Scientist: The target is the phosphate-specific transport system accessory protein PhoU, from Spirochaetota: MCMVFNKIIELKETIVLQSNRIEKMLQNCLKGVIAKDSLVIDKVVNKHEKKINKNEIKIDEVITAILALYHPEAKDLRYVLMMARMNYDLERMGDHCVEIAESAFFLLDKPEVKPLIDIPRMFESTINMLQETVTAFINEDVVLSMAIHQKDNEIENIANQVFRELLTYMISDPKKIENAFHLITISTNLVKISELITNIAEATIYIVEGKVVKHTKEKSEKTFDVKIAAEPEDGQ

The starting design is a 74-residue minibinder: MSQFEKSVKKLSQIQINRLEEEVGPYKDEPEYKDIMRTLKALRDKDFTPEQDKQVQEILVNAIKKLLEFLKKHQ

A model of the two together, with the target as the first chain:
């Protein structure tokens, strides 16, 4: 029946609109950080996040209705299931945008820790990655979806460089530690957003090919355990 | 020792000093003890480049907790 196909198309369009709002939130966070603009930061927290959350609930209701009424199978089922995961991931991206906005708000009346070059670059890379991943989702482009991991790796590399540089500033001038912490928070949340974007890319691959693509990263067998350092207080 | 490890140890010592100087009277609070334990582990333990990401997360969280604790006792 063509009716379930039309419902999936409508749901796909709604998912794309949610992703466009995340992009707008990222643009506003960037402008808030660079231009120290409190009005755009306020829109992230008080307008756009609320719309993300409201739309997430509506999308969940539509997904539930499609599953209950149409019993989609094969690729249609994969579409509905993956859009449910994407809906969750997009809401989490919105939460990270709010955390970025809160740190940007803290920094509005603070002197700069260092010239901001790498953080605007991280924003731009994350926005471009989101745009490419959504385009790949729209076009069912598996090749572009597989390439998204390179963008994720690039953003993580920039974040490592940002942290190491800020560490140097914090050591040189301890008065800068709190402001540097907020820059680290912005950087960290951008990395978390890029990780969520890769889930959309993986969802696209799953929809088209019907197979789960897992990237198995080698995990460190040794963890840094702070509890081992908690020896008895006094061995004197 | 890598430059990253040296920097983590240096910042950890700076934060230990800050904790002792600014909120020393509150040293018996569990939060003070938790922050101090974490900073001492970062200062004293060697770690490998493979652990850099985990260490970064621990250090950032320790900084967060220390900043919150300082504000609580202003």
């Amino acid at each position: 029946m063509c009716m379930v196909f039309n419902k999936i198309i409508e749901l796909k369009e709604t998912i794309v609109l949610q992703s466009n709002r995340i992009e707008k939130m990222l643009q506003n966070c960037l402008k808030g950080v660079i231009a120290k603009d409190s009005l755009v930061i306020d829109k992230v927290v008080n307008k756009h996040e609320k719309k993300i959350n409201k739309n997430e609930i509506k999308i969940d209701e539509v997904i539930t209705a499609i599953l209950a009424l149409y019993h989609p199978e094969a690729k249609d089922l994969r579409y509905v299931l993956m859009m449910a995961r994407m809906n969750y991931d997009l809401e989490r991206m919105g939460d990270h945008c709010v955390e970025i906005a809160e740190s940007a708000f803290f920094l509005l009346d603070k002197p700069e820790v260092k010239p901001l070059i790498d953080i605007p670059r991280m924003f731009e890379s994350t926005i471009n990655m989101l745009q490419e991943t959504v385009t790949a989702f729209i076009n069912e482009d598996v090749v572009l979806s597989m390439a998204i991991h390179q963008k994720d790796n690039e953003i993580e590399n920039i974040a490592n460089q940002v942290f190491r540089e800020l560490l140097t500033y914090m050591i040189s001038d301890p008065k800068k530690i709190e402001n540097a912490f907020h820059l680290i928070t912005i950087s960290t949340n951008l990395v978390k957003i890029s990780e969520l974007i890769t889930n959309i890319a993986e969802a696209t691959i799953y929809i088209v090919e019907g197979k789960v693509v897992k990237h198995t990263k080698e995990k460190s067998e040794k963890t840094f355990d702070v509890k081992i350092a908690a020896e008895p207080e006094d061995g004197q | 020792m890598s430059q990253f490890e040296k920097s983590v140890k240096k910042l950890s010592q700076i934060q230990i000093n800050r904790l002792e100087e600014e909120v020393g009277p509150y040293k018996d609070e569990p939060e003070y003890k938790d922050i101090m334990r974490t900073l001492k582990a970062l200062r004293d333990k060697d770690f490998t480049p493979e652990q850099d990401k985990q260490v970064q997360e621990i250090l950032v969280n320790a900084i967060k907790k220390l900043l919150e604790f300082l504000k609580k006792h202003q």

How does it sit?

Colleague: The structures and outcomes here all come from computation, with no affinity measured. The binder's first and third helices cover a largely hydrophobic helical patch of the target, including Phe163, Leu167, Met170, Ile171 and Phe181. Its second helix, the following loop and the start of its third gather around Phe224 in a target loop. Binder Asp52 and Lys71 form salt bridges with target Arg164 and Glu178, respectively.

Scientist: Taking each trial against the best design so far, the parent, could Lys45Ile weaken the interaction?

Colleague: Yes, it likely weakens it greatly. Binder Lys45, in the loop, lies against target Phe224 and hydrogen-bonds to the backbone of Asp225. The variant has no reliable placement on the target, so its contacts can't be read. A branched, hydrophobic side chain may suit this loop poorly. The parent stays.

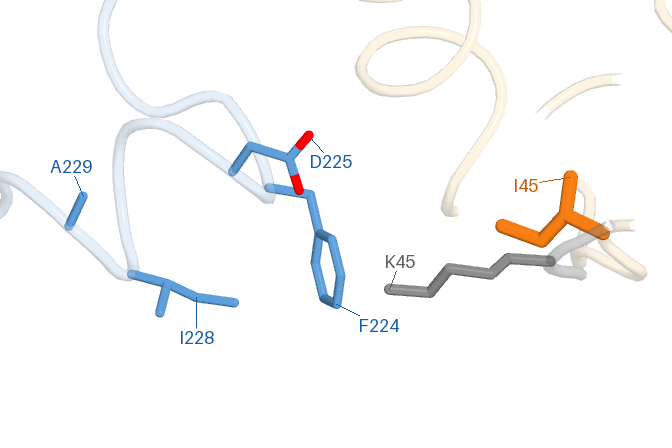
Lys45Ile near target Phe224 and Asp225, with the old side chain gray, the new one orange and target residues blue. Here and below, any dashes link polar atoms that lie close in one sampled model; the discussion ignores those that don't recur across predictions.

Scientist: Would Val60Pro/Lys71Asp be worth keeping for binding?

Colleague: No, predicted binding declines sharply. In the binder's third helix, Val60 nestles against target Phe163, Phe181 and Ile184, while Lys71 pairs with Glu178. The variant cannot be placed with confidence. Proline tends to break helices, and aspartate would face a like charge, so either could be responsible.

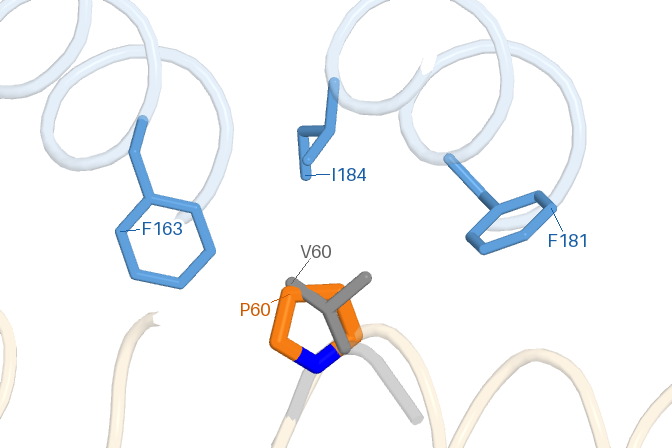
Val60Pro overlaid on the earlier pose, by target Phe163, Phe181 and Ile184.

Scientist: Give a verdict on Ile63Phe: tighter, looser or the same?

Colleague: Much looser, by prediction. Binder Ile63, in the third helix, touches target Met170 and Phe181. No dependable binding arrangement emerges with phenylalanine, so I can only infer that a rigid ring is hard to fit there. We keep isoleucine.

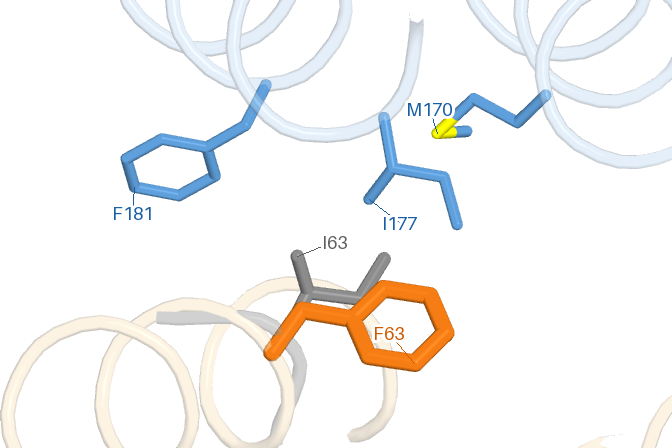
Ile63Phe overlaid on the earlier pose, by target Met170, Ile177 and Phe181.

Scientist: Summarise the binding consequence of Glu50Met/Lys71Met.

Colleague: Greatly reduced predicted binding, so both are dropped. Binder Glu50, early in the third helix, only grazes target Ser220, and a neutral methionine cannot reproduce Lys71's salt bridge to target Glu178. That loss is a plausible cause, but the swaps come together and the variant's position is uncertain.

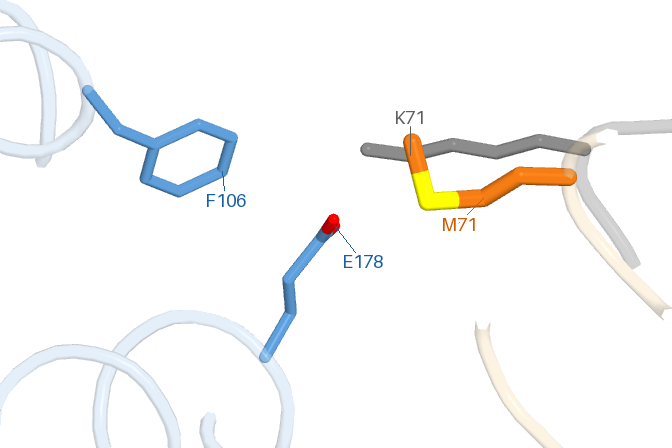
Lys71Met overlaid on the earlier pose, by target Phe106 and Glu178.

Scientist: Could Phe4Leu/Leu59Ile weaken the interaction?

Colleague: Yes, it likely weakens it severely. Phe4, in the binder's first helix, rests on target Phe163, Arg164 and Leu167, while Leu59, in the third, just brushes Phe163 and Leu167. The variant finds no convincing placement. Losing the broad ring or adding a branch near the helix backbone could each disturb this patch. The starting design remains the parent.

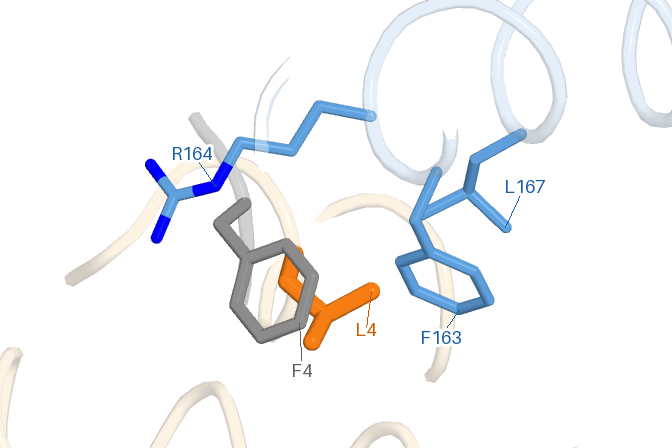
Phe4Leu overlaid on the earlier pose, by target Phe163, Arg164 and Leu167.

Scientist: If Gln56Lys were adopted, would it be worth keeping?

Colleague: Not especially; predicted binding barely changes. Both side chains reach from the binder's third helix to target Phe163, presumably through their methylene groups. Elsewhere, binder Gln51 gains a hydrogen bond to the backbone of target Thr223, and binder Leu11 loses touch with target Leu167. Glutamine stays.

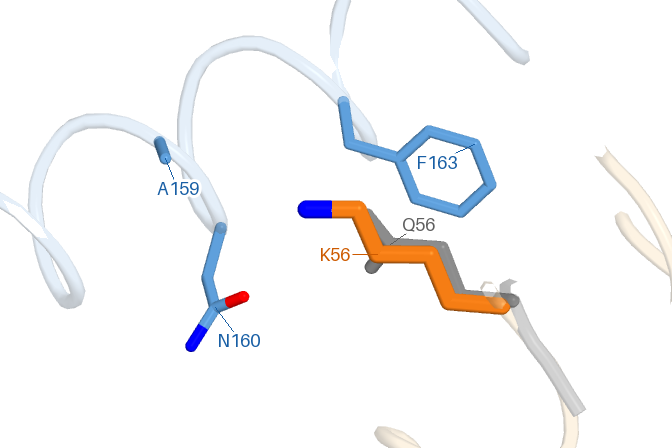
Gln56Lys beside target Ala159, Asn160 and Phe163.

Scientist: What is the verdict on Asp34Ser/Gln56Met?

Colleague: Tighter in the predictions, and this becomes the parent. Binder position 34, in the second helix, has no lasting target contact either way. Met56 meets target Phe163 just as glutamine does. A nonpolar side chain might suit that ring, but the contacts don't explain the gain, and neither swap can claim it alone.

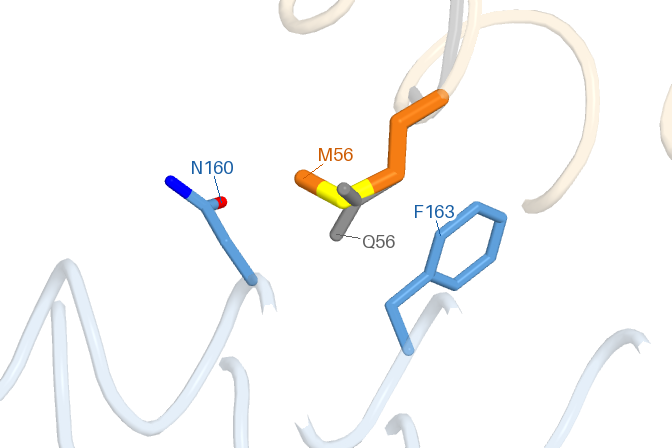
Gln56Met beside target Asn160 and Phe163.

Scientist: Sum up what Ser7Asp does to binding.

Colleague: Greatly enhanced predicted binding, so it joins the parent. Ser7, in the binder's first helix, touches target Leu167, and aspartate also reaches Ile171. The extra reach may improve the fit, though a charged group is a surprising partner for hydrophobic residues, and no salt bridge appears to explain it.

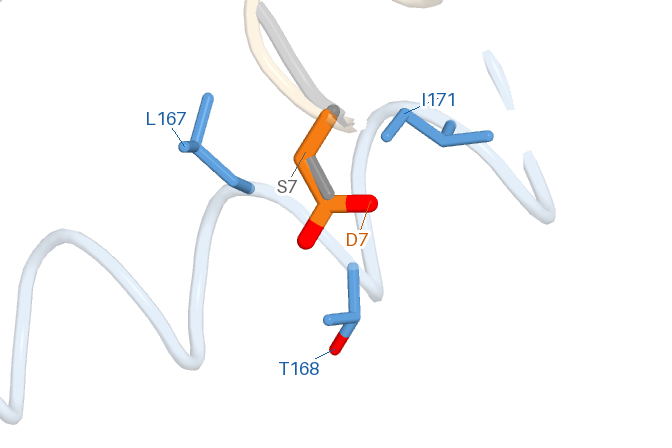
Ser7Asp beside target Leu167, Thr168 and Ile171.

Scientist: Could Lys45Asn weaken the interaction?

Colleague: Unlikely; it should stay similar, and lysine is retained. Asparagine in the binder's loop still touches target Phe224 but gives up the hydrogen bond to the Asp225 backbone. That bond therefore seems dispensable here, and isoleucine's poor showing more probably reflects its shape or hydrophobicity.

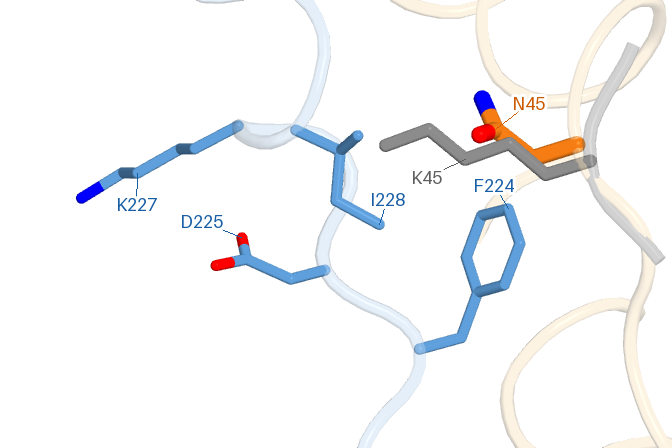
Lys45Asn beside target Phe224, Asp225 and Lys227.

Scientist: Would Leu11Tyr/Leu42Ile be worth adopting?

Colleague: No, modelled binding falls steeply. In this parent, binder Leu11 touches target Met170, and tyrosine adds Leu167 and Ile171. Position 42, in the binder's second helix, keeps its contact with target Phe224. But along the first helix, Phe4 loses target Leu167, Asp7 loses Ile171 and Ile14 loses Pro174. The bulky tyrosine may push its neighbours away, although Leu42Ile could also contribute.

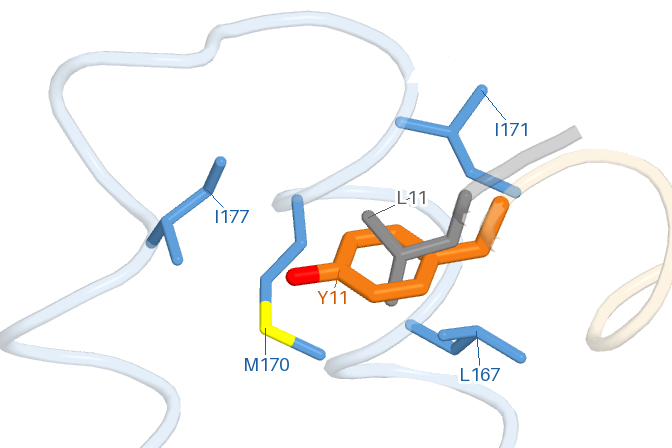
Leu11Tyr among target Leu167, Met170, Ile171 and Ile177.

Scientist: Your verdict on Asp7Thr: tighter, looser or the same?

Colleague: Predicted to be far looser. Binder Asp7 lies against target Leu167 and Ile171, whereas the threonine variant has no trustworthy placement. Lost charge alone seems an incomplete explanation, since serine allows a bound arrangement. Threonine's branching may also sit badly in this helix. Aspartate stays.

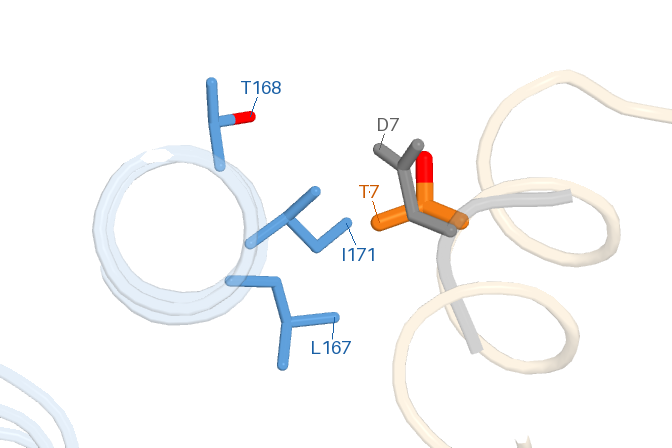
Asp7Thr beside target Leu167, Thr168 and Ile171.

Scientist: Summarise the consequence of Lys71Arg.

Colleague: Essentially unaltered predicted binding, so the parent keeps lysine. Either side chain forms the salt bridge from the binder's third helix to target Glu178. That fits a preference for positive charge, though the variants that remove it also carry other swaps.

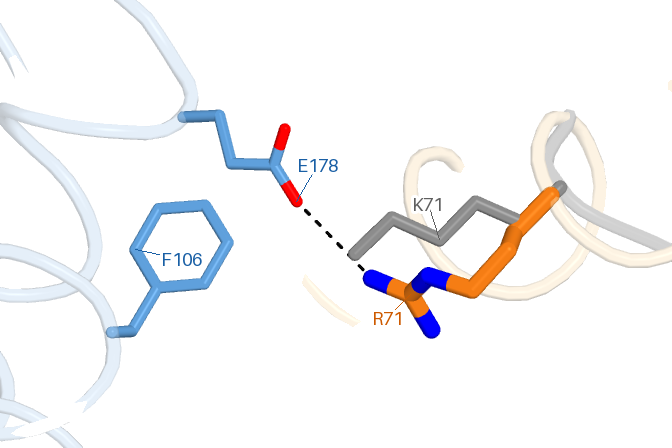
Lys71Arg near target Phe106 and Glu178.

Scientist: Could Arg18Ile/Val60Phe/Ile63Met weaken the interaction?

Colleague: Unlikely; it should strengthen it, and all three enter the parent. In the binder's first helix, Arg18 skims target Pro174 and Ile177, and isoleucine skims only Ile177. Phe60 keeps valine's contacts with target Phe181 and Ile184 but trades Phe163 for Thr185. Binder Ile63 touches only target Phe181 in this parent, while methionine reaches Met170 too. Binder Met56 also gains target Arg164, and binder Leu59 settles against target Phe163.

The hydrophobic face seems to repack, with flexible methionine perhaps fitting where a rigid ring at 63 does not. No single swap can be given the credit.

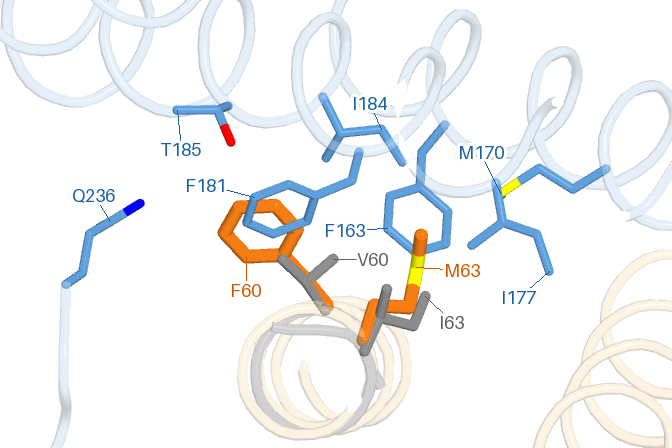
Val60Phe/Ile63Met among target Phe163, Met170, Phe181, Ile184 and Thr185.

Scientist: If Gln54Asn were adopted, would it be worth keeping?

Colleague: Not especially; computed binding hardly moves. The shorter amide, in the binder's third helix, still touches target Thr223 and hydrogen-bonds to the Phe224 backbone, but no longer packs against Phe224. Binder Glu50 picks up contacts with target Ser220 and Lys222, including a backbone hydrogen bond to Lys222, while binder Gln51 loses its own bond to that backbone. These shifts may cancel out. Glutamine stays.

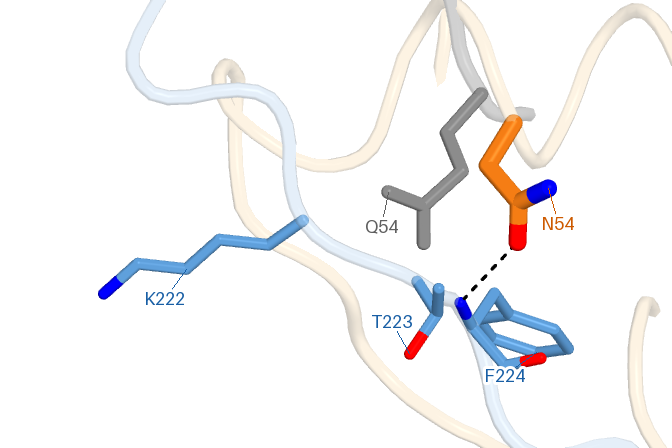
Gln54Asn beside target Lys222, Thr223 and Phe224.

Scientist: And the verdict on Met56Gln?

Colleague: About the same predicted binding, so methionine stays. Binder Met56 now spans target Asn160, Phe163 and Arg164, while glutamine keeps only Phe163. The extra contacts apparently add little in this parent, which cautions against crediting methionine for the earlier gain from Asp34Ser/Gln56Met.

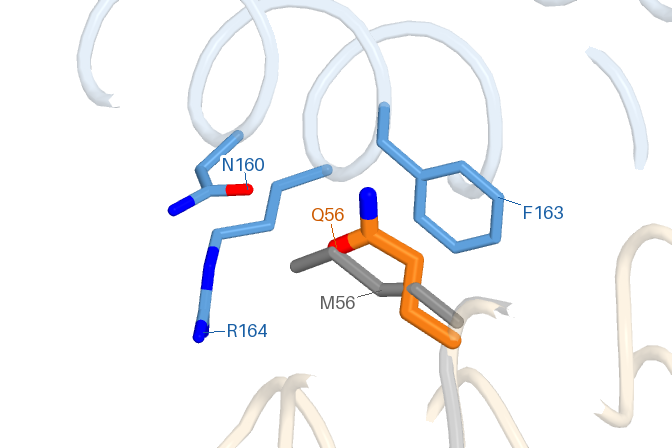
Met56Gln beside target Asn160, Phe163 and Arg164.

Scientist: Summarise what Leu59Met does to binding.

Colleague: It leaves predicted binding much as it is. Leu59, in the binder's third helix, rests on target Phe163, and methionine extends to Leu167 as well. Either hydrophobic side chain seems adequate, and leucine is kept.

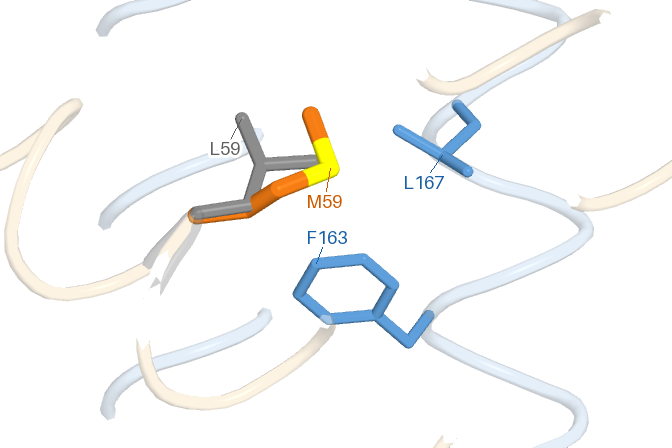
Leu59Met beside target Phe163 and Leu167.

Scientist: Which design comes out best overall?

Colleague: The one carrying Ser7Asp/Arg18Ile/Asp34Ser/Gln56Met/Val60Phe/Ile63Met. It is predicted to bind far better than the start, with a confidently modelled interface. Its sequence is: MSQFEKDVKKLSQIQINILEEEVGPYKDEPEYKSIMRTLKALRDKDFTPEQDKQVMEILFNAMKKLLEFLKKHQ

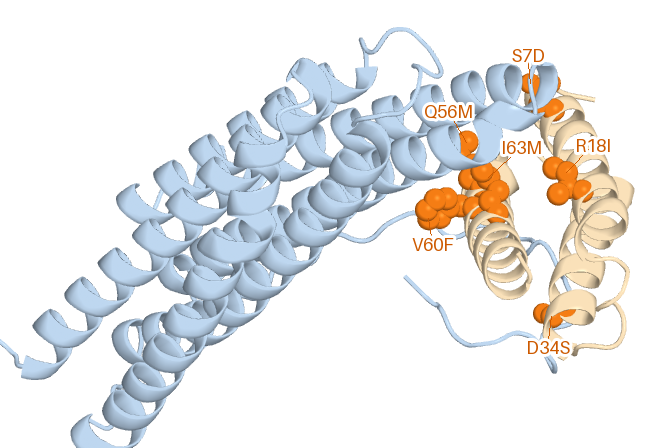
The whole final complex, with the target pale blue, the binder pale orange and side chains that differ from the start as orange spheres.

Scientist: So what does this target want from a binder?

Colleague: The predictions favor a well-fitted hydrophobic face against the target's helices. Binder Phe4 and Leu59 cover target Phe163, Leu11 and Met63 meet Met170, and Phe60, Met63 and Leu67 surround Phe181. Aspartate at binder position 7, against target Leu167 and Ile171, gives the clearest gain from a single swap.

At the target's loop, the favored design gathers Leu42, Lys45, Phe47, Val55 and Ile58 around Phe224, with an amide at 54 bonding to its backbone. Binder Asp52, Lys53 and a positive residue at 71 complement target Arg164, Glu156 and Glu178, respectively. Binder position 56 accepts glutamine, lysine or methionine, and 59 accepts leucine or methionine.

The predictions disfavor threonine at binder position 7, isoleucine at 45 and phenylalanine at 63. With less certainty, because the swaps come in pairs, they argue against proline at 60, tyrosine at 11, shrinking Phe4 and removing the positive charge at 71. They favor side chains that fit with their neighbours, and added contacts alone do not ensure better predicted binding.